Designing a minibinder against the pyocin activator protein PrtN

The starting design is an 89-residue helical minibinder that rests its first two helices against PrtN, a pyocin activator protein from Pseudomonadota. Every structure and every binding outcome described here is a computational prediction, not a measurement.

Target sequence: MECTTLKTVFLLMAQYDARAVIPIEWVARDFFSHLTADNLVRKISAGAIALPLVRMEDSVRSAKGISLLDLAAYIDRRVEAARKECRQLTGQGGR

Starting binder sequence: SEEAVELVYKEFAPVIEEAQKVVAILEKTNHKLFKKAIKLQNKIFKKMAKVYKKALEAKSEKEAKKIAKEAKKLAKKSIKKLKKLAAKN

Structure prediction before any mutation:
Amino acid sequence: MECTTLKTVFLLMAQYDARAVIPIEWVARDFFSHLTADNLVRKISAGAIALPLVRMEDSVRSAKGISLLDLAAYIDRRVEAARKECRQLTGQGGR
Amino acid sequence: SEEAVELVYKEFAPVIEEAQKVVAILEKTNHKLFKKAIKLQNKIFKKMAKVYKKALEAKSEKEAKKIAKEAKKLAKKSIKKLKKLAAKN
Repeated sequence: MECTTLKTVFLLMAQYDARAVIPIEWVARDFFSHLTADNLVRKISAGAIALPLVRMEDSVRSAKGISLLDLAAYIDRRVEAARKECRQLTGQGGR
Repeated sequence: SEEAVELVYKEFAPVIEEAQKVVAILEKTNHKLFKKAIKLQNKIFKKMAKVYKKALEAKSEKEAKKIAKEAKKLAKKSIKKLKKLAAKN
């Protein structure tokens, strides 16, 4: 695993008190503040947001969460996509 | 300090990789052990986070090396526990 990938993991550990699975309500509050937790679950289930949904039990009432490691990978992918766009806009000589 | 943090990253990378592997396998094959793996991962991550916070606050090279030794010891124990749990599958 590359050091850059670990940086996001450890920042999330600091933010979430090292929880392996972060409650979906916290993920919505902190990373999807335009969505309710229910809306976030709906979008994940529809495949609109590429984050695996974790259920601790095999029931519809089970508490839902996101693996800290999967959230870190998602953040890294979004940041890399933004960096690529930034390089395209600035590095193509728009100046 | 950046030196301490980088040493800690190096020592903890194999733990992260092992945890991902064990959790992914158990999620597909054994839900009872998967729940136990999540609880074990919580305990390991808490300990790793404490060592990481020490690394952020390290003031000297001597301190950084001490923290890296602590990280190496924790990583060895953590990988052993993860493999032991996976072996029950």

From the binder's first helix, Tyr9, Phe12, Ile16 and Gln20 cover a largely nonpolar target surface that includes Leu6, Phe10 and Leu69. From the second, Met48 and Tyr52 also meet target Phe10, Phe45 lies against Met13, Ala18, Ala20 and Leu69, and Ile38 against Val21 and Met56. Binder His31 and Asn42 hydrogen-bond to the target backbone at Met56 and Ala20, respectively. Each round makes substitutions in the baseline, the best design so far, and is judged against it.

Round 1. What happens when p.Phe34Glu puts an acid in place of an aromatic ring in the second helix? Result: the substitution is computed to be unfavorable, and the baseline stays. Binder Phe34 only grazes target Val54, and Glu34 has no lasting contact with the target. Binder Ile16 also loses its hold on target Leu6, so the ring may help position the helices despite its small direct role.

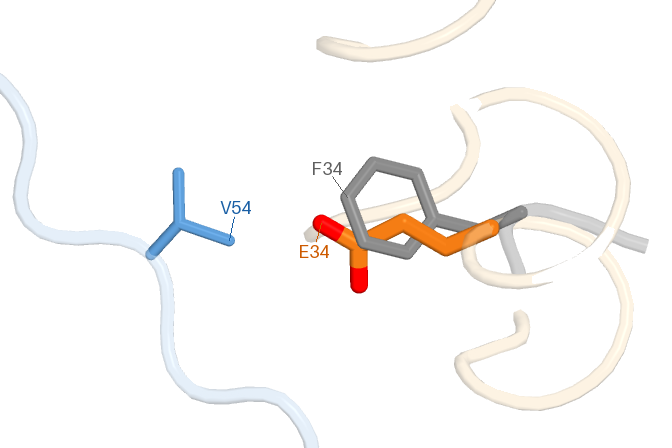
The p.Phe34Glu substitution beside target Val54, with the old side chain gray, the new one orange and target residues blue. The close-ups each come from a single predicted structure, whose polar contacts are dashed; the text goes by what most predictions agree on, which may be fewer bonds.

Round 2. How does the design respond to p.Glu27Gln, which removes a charge from the first helix? Result: this change is computed to be favorable and enters the baseline. Binder Glu27 makes no stable target contact, whereas Gln27 brushes target Leu53 and Val54. A neutral amide may sit more easily than a carboxylate beside these nonpolar residues, though so light a contact is thin evidence.

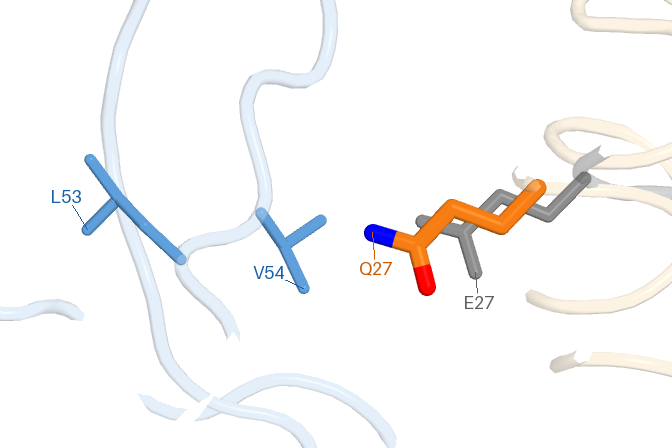
The p.Glu27Gln substitution with target Leu53 and Val54.

Round 3. What follows from p.Phe12His/p.Ile38Glu/p.Tyr52Glu, spread over the first two helices? Result: the trio is computed to be strongly unfavorable and is discarded. In the baseline, binder Phe12 and Tyr52 lie against target Phe10, and Ile38 against target Val21. The variant cannot be placed reliably on the target, so its contacts are unknown. Bringing polar and charged groups to nonpolar surfaces is a likely cost, but no single substitution can be blamed.

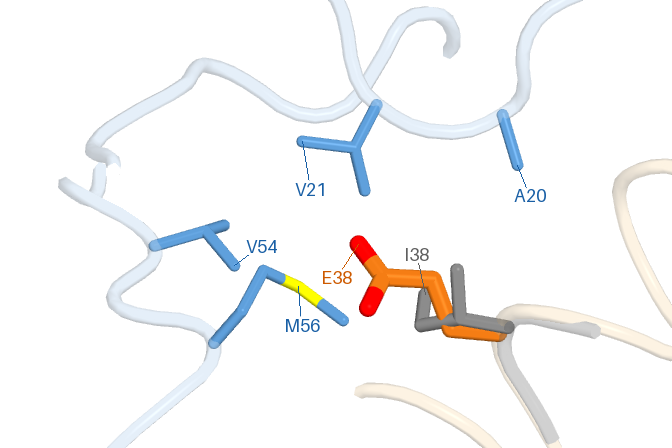
The p.Ile38Glu substitution, overlaid on the earlier design's pose, with target Ala20, Val21, Val54 and Met56.

Round 4. What does p.Gln41Glu do by adding a charge to the second helix? Result: computed to be favorable, it is carried forward. Binder Gln41 rests against target Ala20, while Glu41 touches it only lightly. The two side chains are nearly the same size, so charge may be what matters, but no new salt bridge appears and the contacts do not explain the gain.

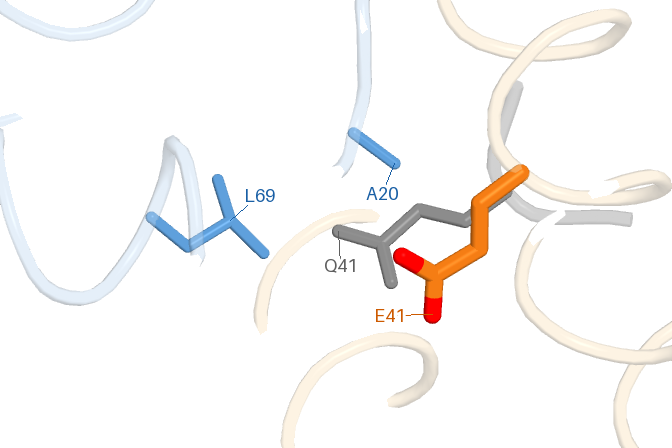
The p.Gln41Glu substitution with target Ala20 and Leu69.

Round 5. How does p.Ile16Phe/p.Ile25Tyr/p.Lys83Asn, involving the first and third helices, compare? Result: the combination is computed to be favorable, and all three substitutions join the baseline. Binder Ile16 meets target Leu6 and Leu69; Phe16 keeps those and extends over Met1, Val9, Phe10 and Met13. Binder Glu41 also settles against target Ala20. Positions 25 and 83 have no regular target contact before or after. A broad ring filling a hydrophobic patch is a plausible explanation, but Phe16 is not tested alone, so the credit belongs to the set.

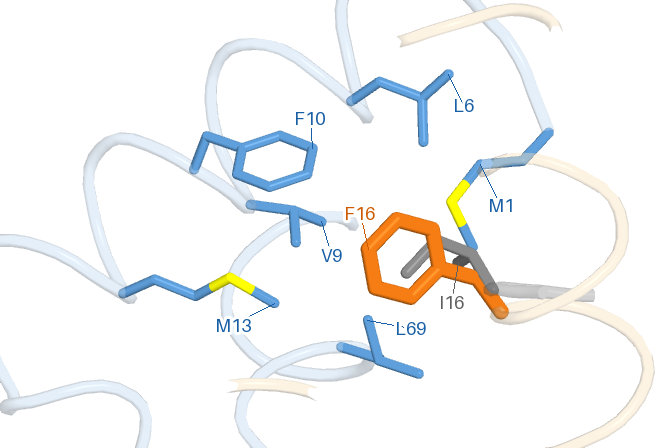
The p.Ile16Phe substitution with target Met1, Leu6, Val9, Phe10, Met13 and Leu69.

Round 6. What is the effect of p.Glu41Asp, which keeps the charge and shortens the side chain? Result: the effect is computed to be strongly unfavorable, so Glu41 remains. Binder Asp41 only skims target Ala20, where Glu41 sits snugly, and binder Ile38 loses contact with target Met56. Since the longer glutamine and glutamate both serve in earlier baselines, length seems to matter here, and negative charge alone is not enough.

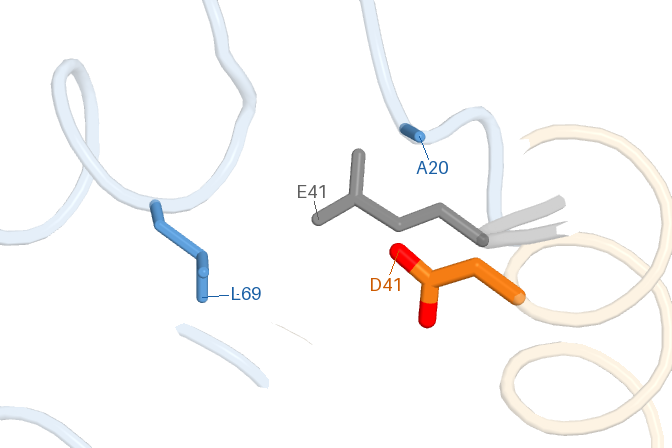
The p.Glu41Asp substitution with target Ala20 and Leu69.

Round 7. Where does p.Tyr9Glu/p.Asn42Thr/p.Glu57Lys leave the design? Result: together these are computed to be unfavorable, and none is kept. Binder Tyr9 spans target Cys3, Leu6, Lys7 and Phe10, but Glu9 retains only Leu6. Thr42 preserves the hydrogen bond from Asn42 to the target's Ala20 backbone, and binder position 57 stays clear of the target. A baseline hydrogen bond between binder Glu17 and the backbone of target Met1 disappears. The loss of the tyrosine's wide surface is the most visible suspect, although it is not isolated.

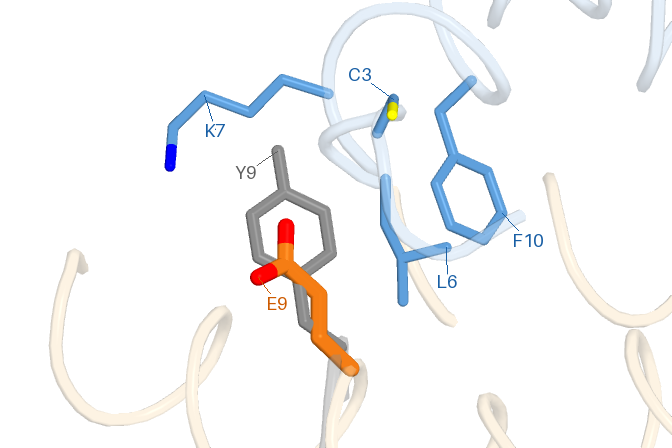
The p.Tyr9Glu substitution with target Cys3, Leu6, Lys7 and Phe10.

Round 8. What comes of introducing aliphatic side chains through p.Glu17Leu/p.Phe45Ile/p.Ala49Val? Result: the set is computed to be highly unfavorable and is dropped. No dependable binding pose emerges. In the baseline, binder Glu17 bonds to the target's Met1 backbone, Phe45 covers target Met13, Ala18, Ala20 and Leu69, and Ala49 lies just within reach of Phe10, Met13 and Ala18. Leucine's side chain cannot hydrogen-bond, isoleucine lacks the ring's breadth, and valine may crowd a tight spot. Any of these could contribute.

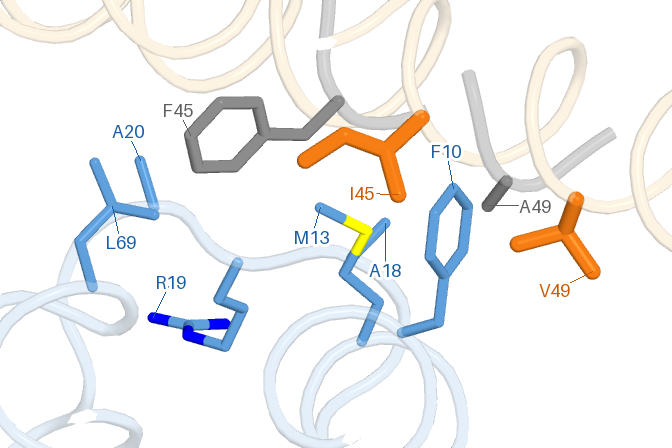
The p.Phe45Ile and p.Ala49Val substitutions with target Phe10, Met13, Ala18, Arg19, Ala20 and Leu69.

Round 9. How does the design fare with p.Lys35Arg/p.Glu41Asp/p.Tyr52Phe, all in the second helix? Result: this variant is computed to be strongly unfavorable, leaving the baseline in place. Binder Lys35 forms a salt bridge with target Glu57, whereas Arg35 merely brushes target Met56. Phe52 adds target Leu6 and Met13 to its Phe10 contact, and binder His31 gains a hydrogen bond to target Asp58. However, binder Phe12 and Met48 leave Phe10, and Glu17 loses its bond to Met1. Asp41 stays against target Ala20 this time, but it is costly by itself in round 6, so the other two substitutions cannot be judged separately.

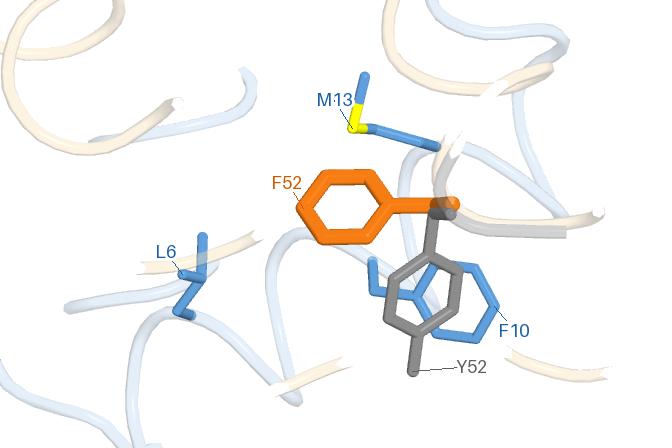
The p.Tyr52Phe substitution with target Leu6, Phe10 and Met13.

Round 10. What does p.Asn42Thr do on its own? Result: it is computed to be about neutral, and the baseline keeps Asn42. Either side chain at this binder position hydrogen-bonds to the backbone of target Ala20, suggesting that a hydroxyl can stand in for the amide. Binder His31 picks up a bond to the target's Glu57 backbone without evident benefit. The setback in round 7 therefore probably involves the other substitutions.

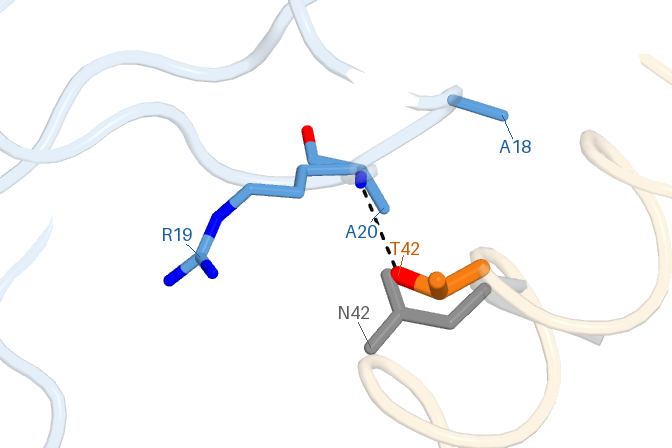
The p.Asn42Thr substitution with target Ala18, Arg19 and Ala20.

Round 11. How much does the extra carbon of p.Val51Ile matter in the second helix? Result: the computed outcome is essentially unchanged, and Val51 stays. Neither side chain at this binder position makes sustained contact with the target, which fits the indifference to a conservative swap.

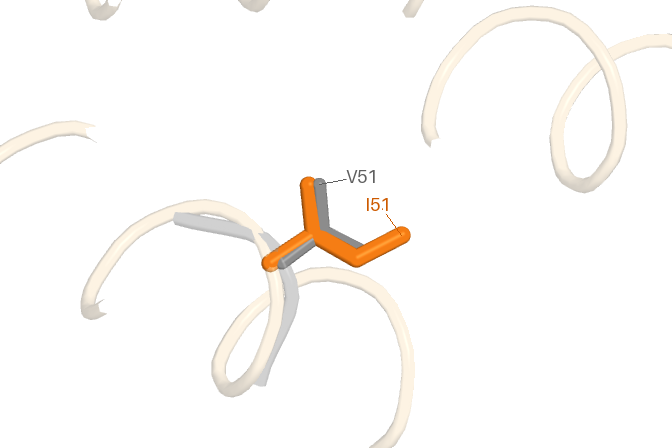
The p.Val51Ile substitution, with no target residue near enough to be drawn.

Round 12. What happens one position along, when p.Tyr52Asn trades a ring for a small amide? Result: this too is computed to be roughly neutral and is not adopted. Binder Asn52 still lies against target Phe10, as Tyr52 does. The aromatic ring appears dispensable here, perhaps because several other binder residues also cover Phe10.

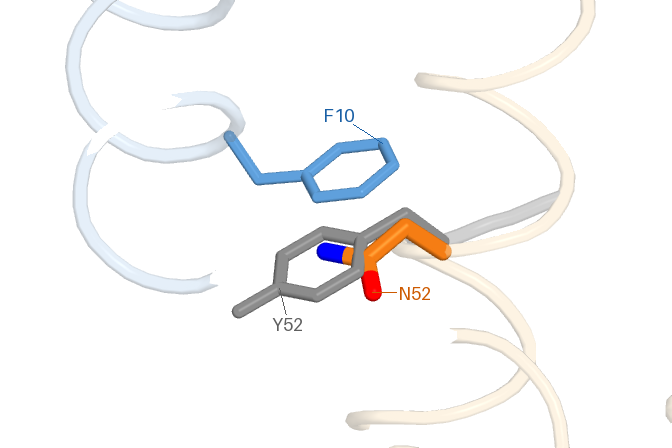
The p.Tyr52Asn substitution with target Phe10.

Round 13. What does p.Ile38Met bring by exchanging one hydrophobic side chain for another? Result: the exchange is computed to be sharply unfavorable, and Ile38 is retained. Binder Ile38 nestles against target Val21 and Met56, but with Met38 the complex has no trustworthy predicted arrangement. Methionine is longer, unbranched and more flexible, so this site seems to depend on shape as well as hydrophobicity.

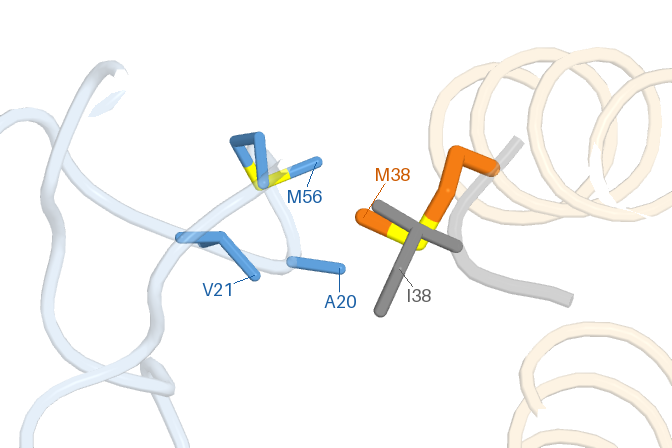
The p.Ile38Met substitution with target Ala20, Val21 and Met56.

Round 14. How is p.Phe12Lys received in the first helix? Result: computed to be strongly unfavorable, it is set aside. Binder Phe12 lies against target Phe10, and the lysine variant has no reliable placement. Replacing a ring with a flexible, charged chain probably disrupts the nonpolar cluster around Phe10, and may disturb the binder's own packing. Compare round 12: two binder rings can touch the same target residue and differ greatly in importance.

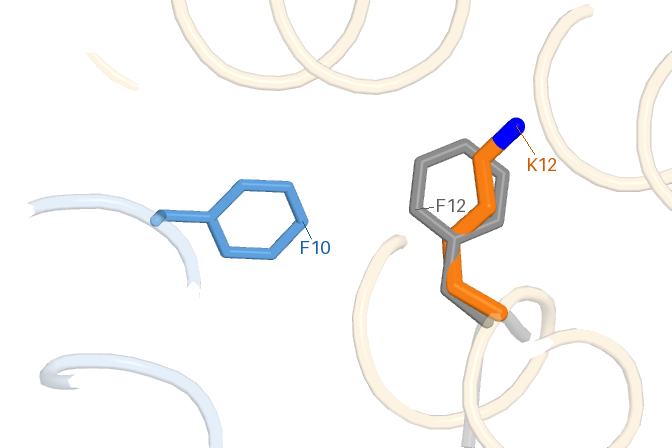
The p.Phe12Lys substitution with target Phe10.

Round 15. What follows when p.Glu17Arg reverses a charge in the first helix? Result: the reversal is computed to make little difference, and Glu17 remains. Binder Arg17 gives up the hydrogen bond to the backbone of target Met1 and keeps only a glancing contact. That bond thus seems to contribute little, and its loss is unlikely by itself to explain rounds 7 to 9.

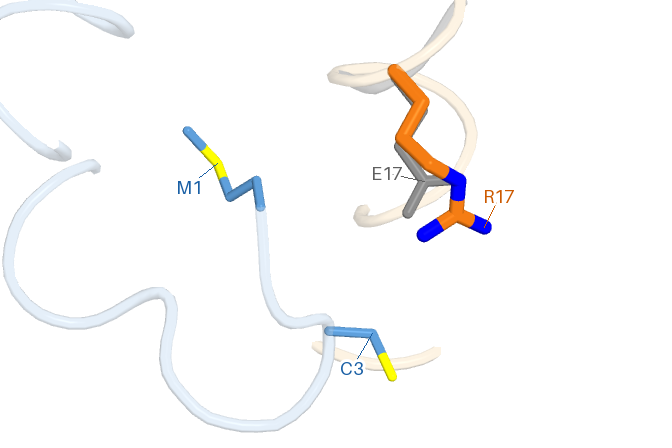
The p.Glu17Arg substitution with target Met1 and Cys3.

Round 16. How does the smaller side chain of p.Ile38Val perform? Result: it is computed to be about neutral, so the baseline stands. Binder Val38 keeps the contacts with target Val21 and Met56, and binder Phe34 now also rests on Met56. Valine shares isoleucine's branch at the beta carbon, which methionine and glutamate lack. A compact, branched shape may be what this site needs.

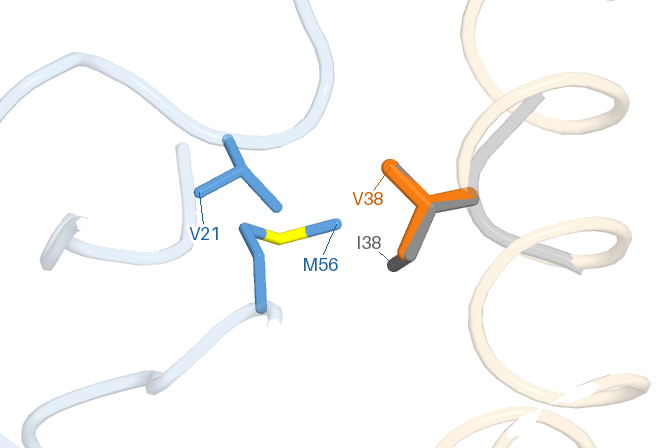
The p.Ile38Val substitution with target Val21 and Met56.

Round 17. What is the outcome of p.Phe12Met/p.Gln20Trp/p.Ala49Val across the first two helices? Result: the combination is computed to be strongly unfavorable and is not kept. Binder Met12 still meets target Phe10, and Val49 presses against target Met13, which Ala49 only grazes. Trp20, despite its size, only skirts target Leu69 and Asp70, whereas Gln20 sits against Leu69. Added bulk may spoil the fit, or the Phe12 ring may be missed; this round cannot separate the causes.

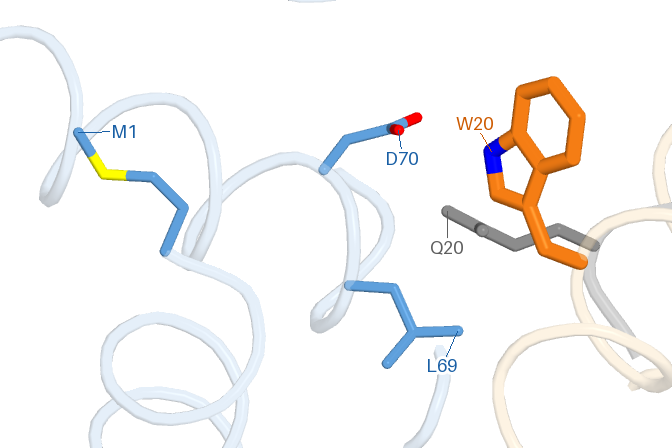
The p.Gln20Trp substitution with target Met1, Leu69 and Asp70.

The best design overall is the baseline from round 5, carrying p.Ile16Phe/p.Ile25Tyr/p.Glu27Gln/p.Gln41Glu/p.Lys83Asn. It is computed to be far more favorable than the starting design, and its interface is predicted with confidence.

Final binder sequence: SEEAVELVYKEFAPVFEEAQKVVAYLQKTNHKLFKKAIKLENKIFKKMAKVYKKALEAKSEKEAKKIAKEAKKLAKKSIKKLNKLAAKN

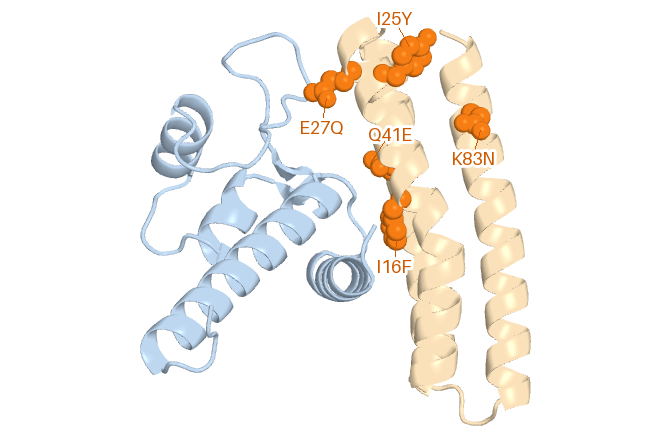
The whole final complex, with the target pale blue, the binder pale orange and the side chains that differ from the start as orange spheres.

For PrtN, the predictions favor a binder that covers the nonpolar surface around target Leu6, Phe10, Met13 and Leu69 with aromatic side chains. Binder Tyr9, Phe12, Phe16 and Phe45 do this in the final design, although only Phe12 is probed by a lone substitution. Against target Val21 and Met56, they favor isoleucine or valine at binder position 38. They also favor glutamate at 41 beside target Ala20, neutral glutamine at 27, and a hydrogen-bonding asparagine or threonine at 42. Binder positions 17, 51 and 52 tolerate the single substitutions tried.

The predictions argue against lysine at binder position 12, glutamate at 34, methionine at 38 and aspartate at 41. Charges at 9 and 38, and extra bulk at 20 and 49, are also suspect, but appear only in unfavorable combinations.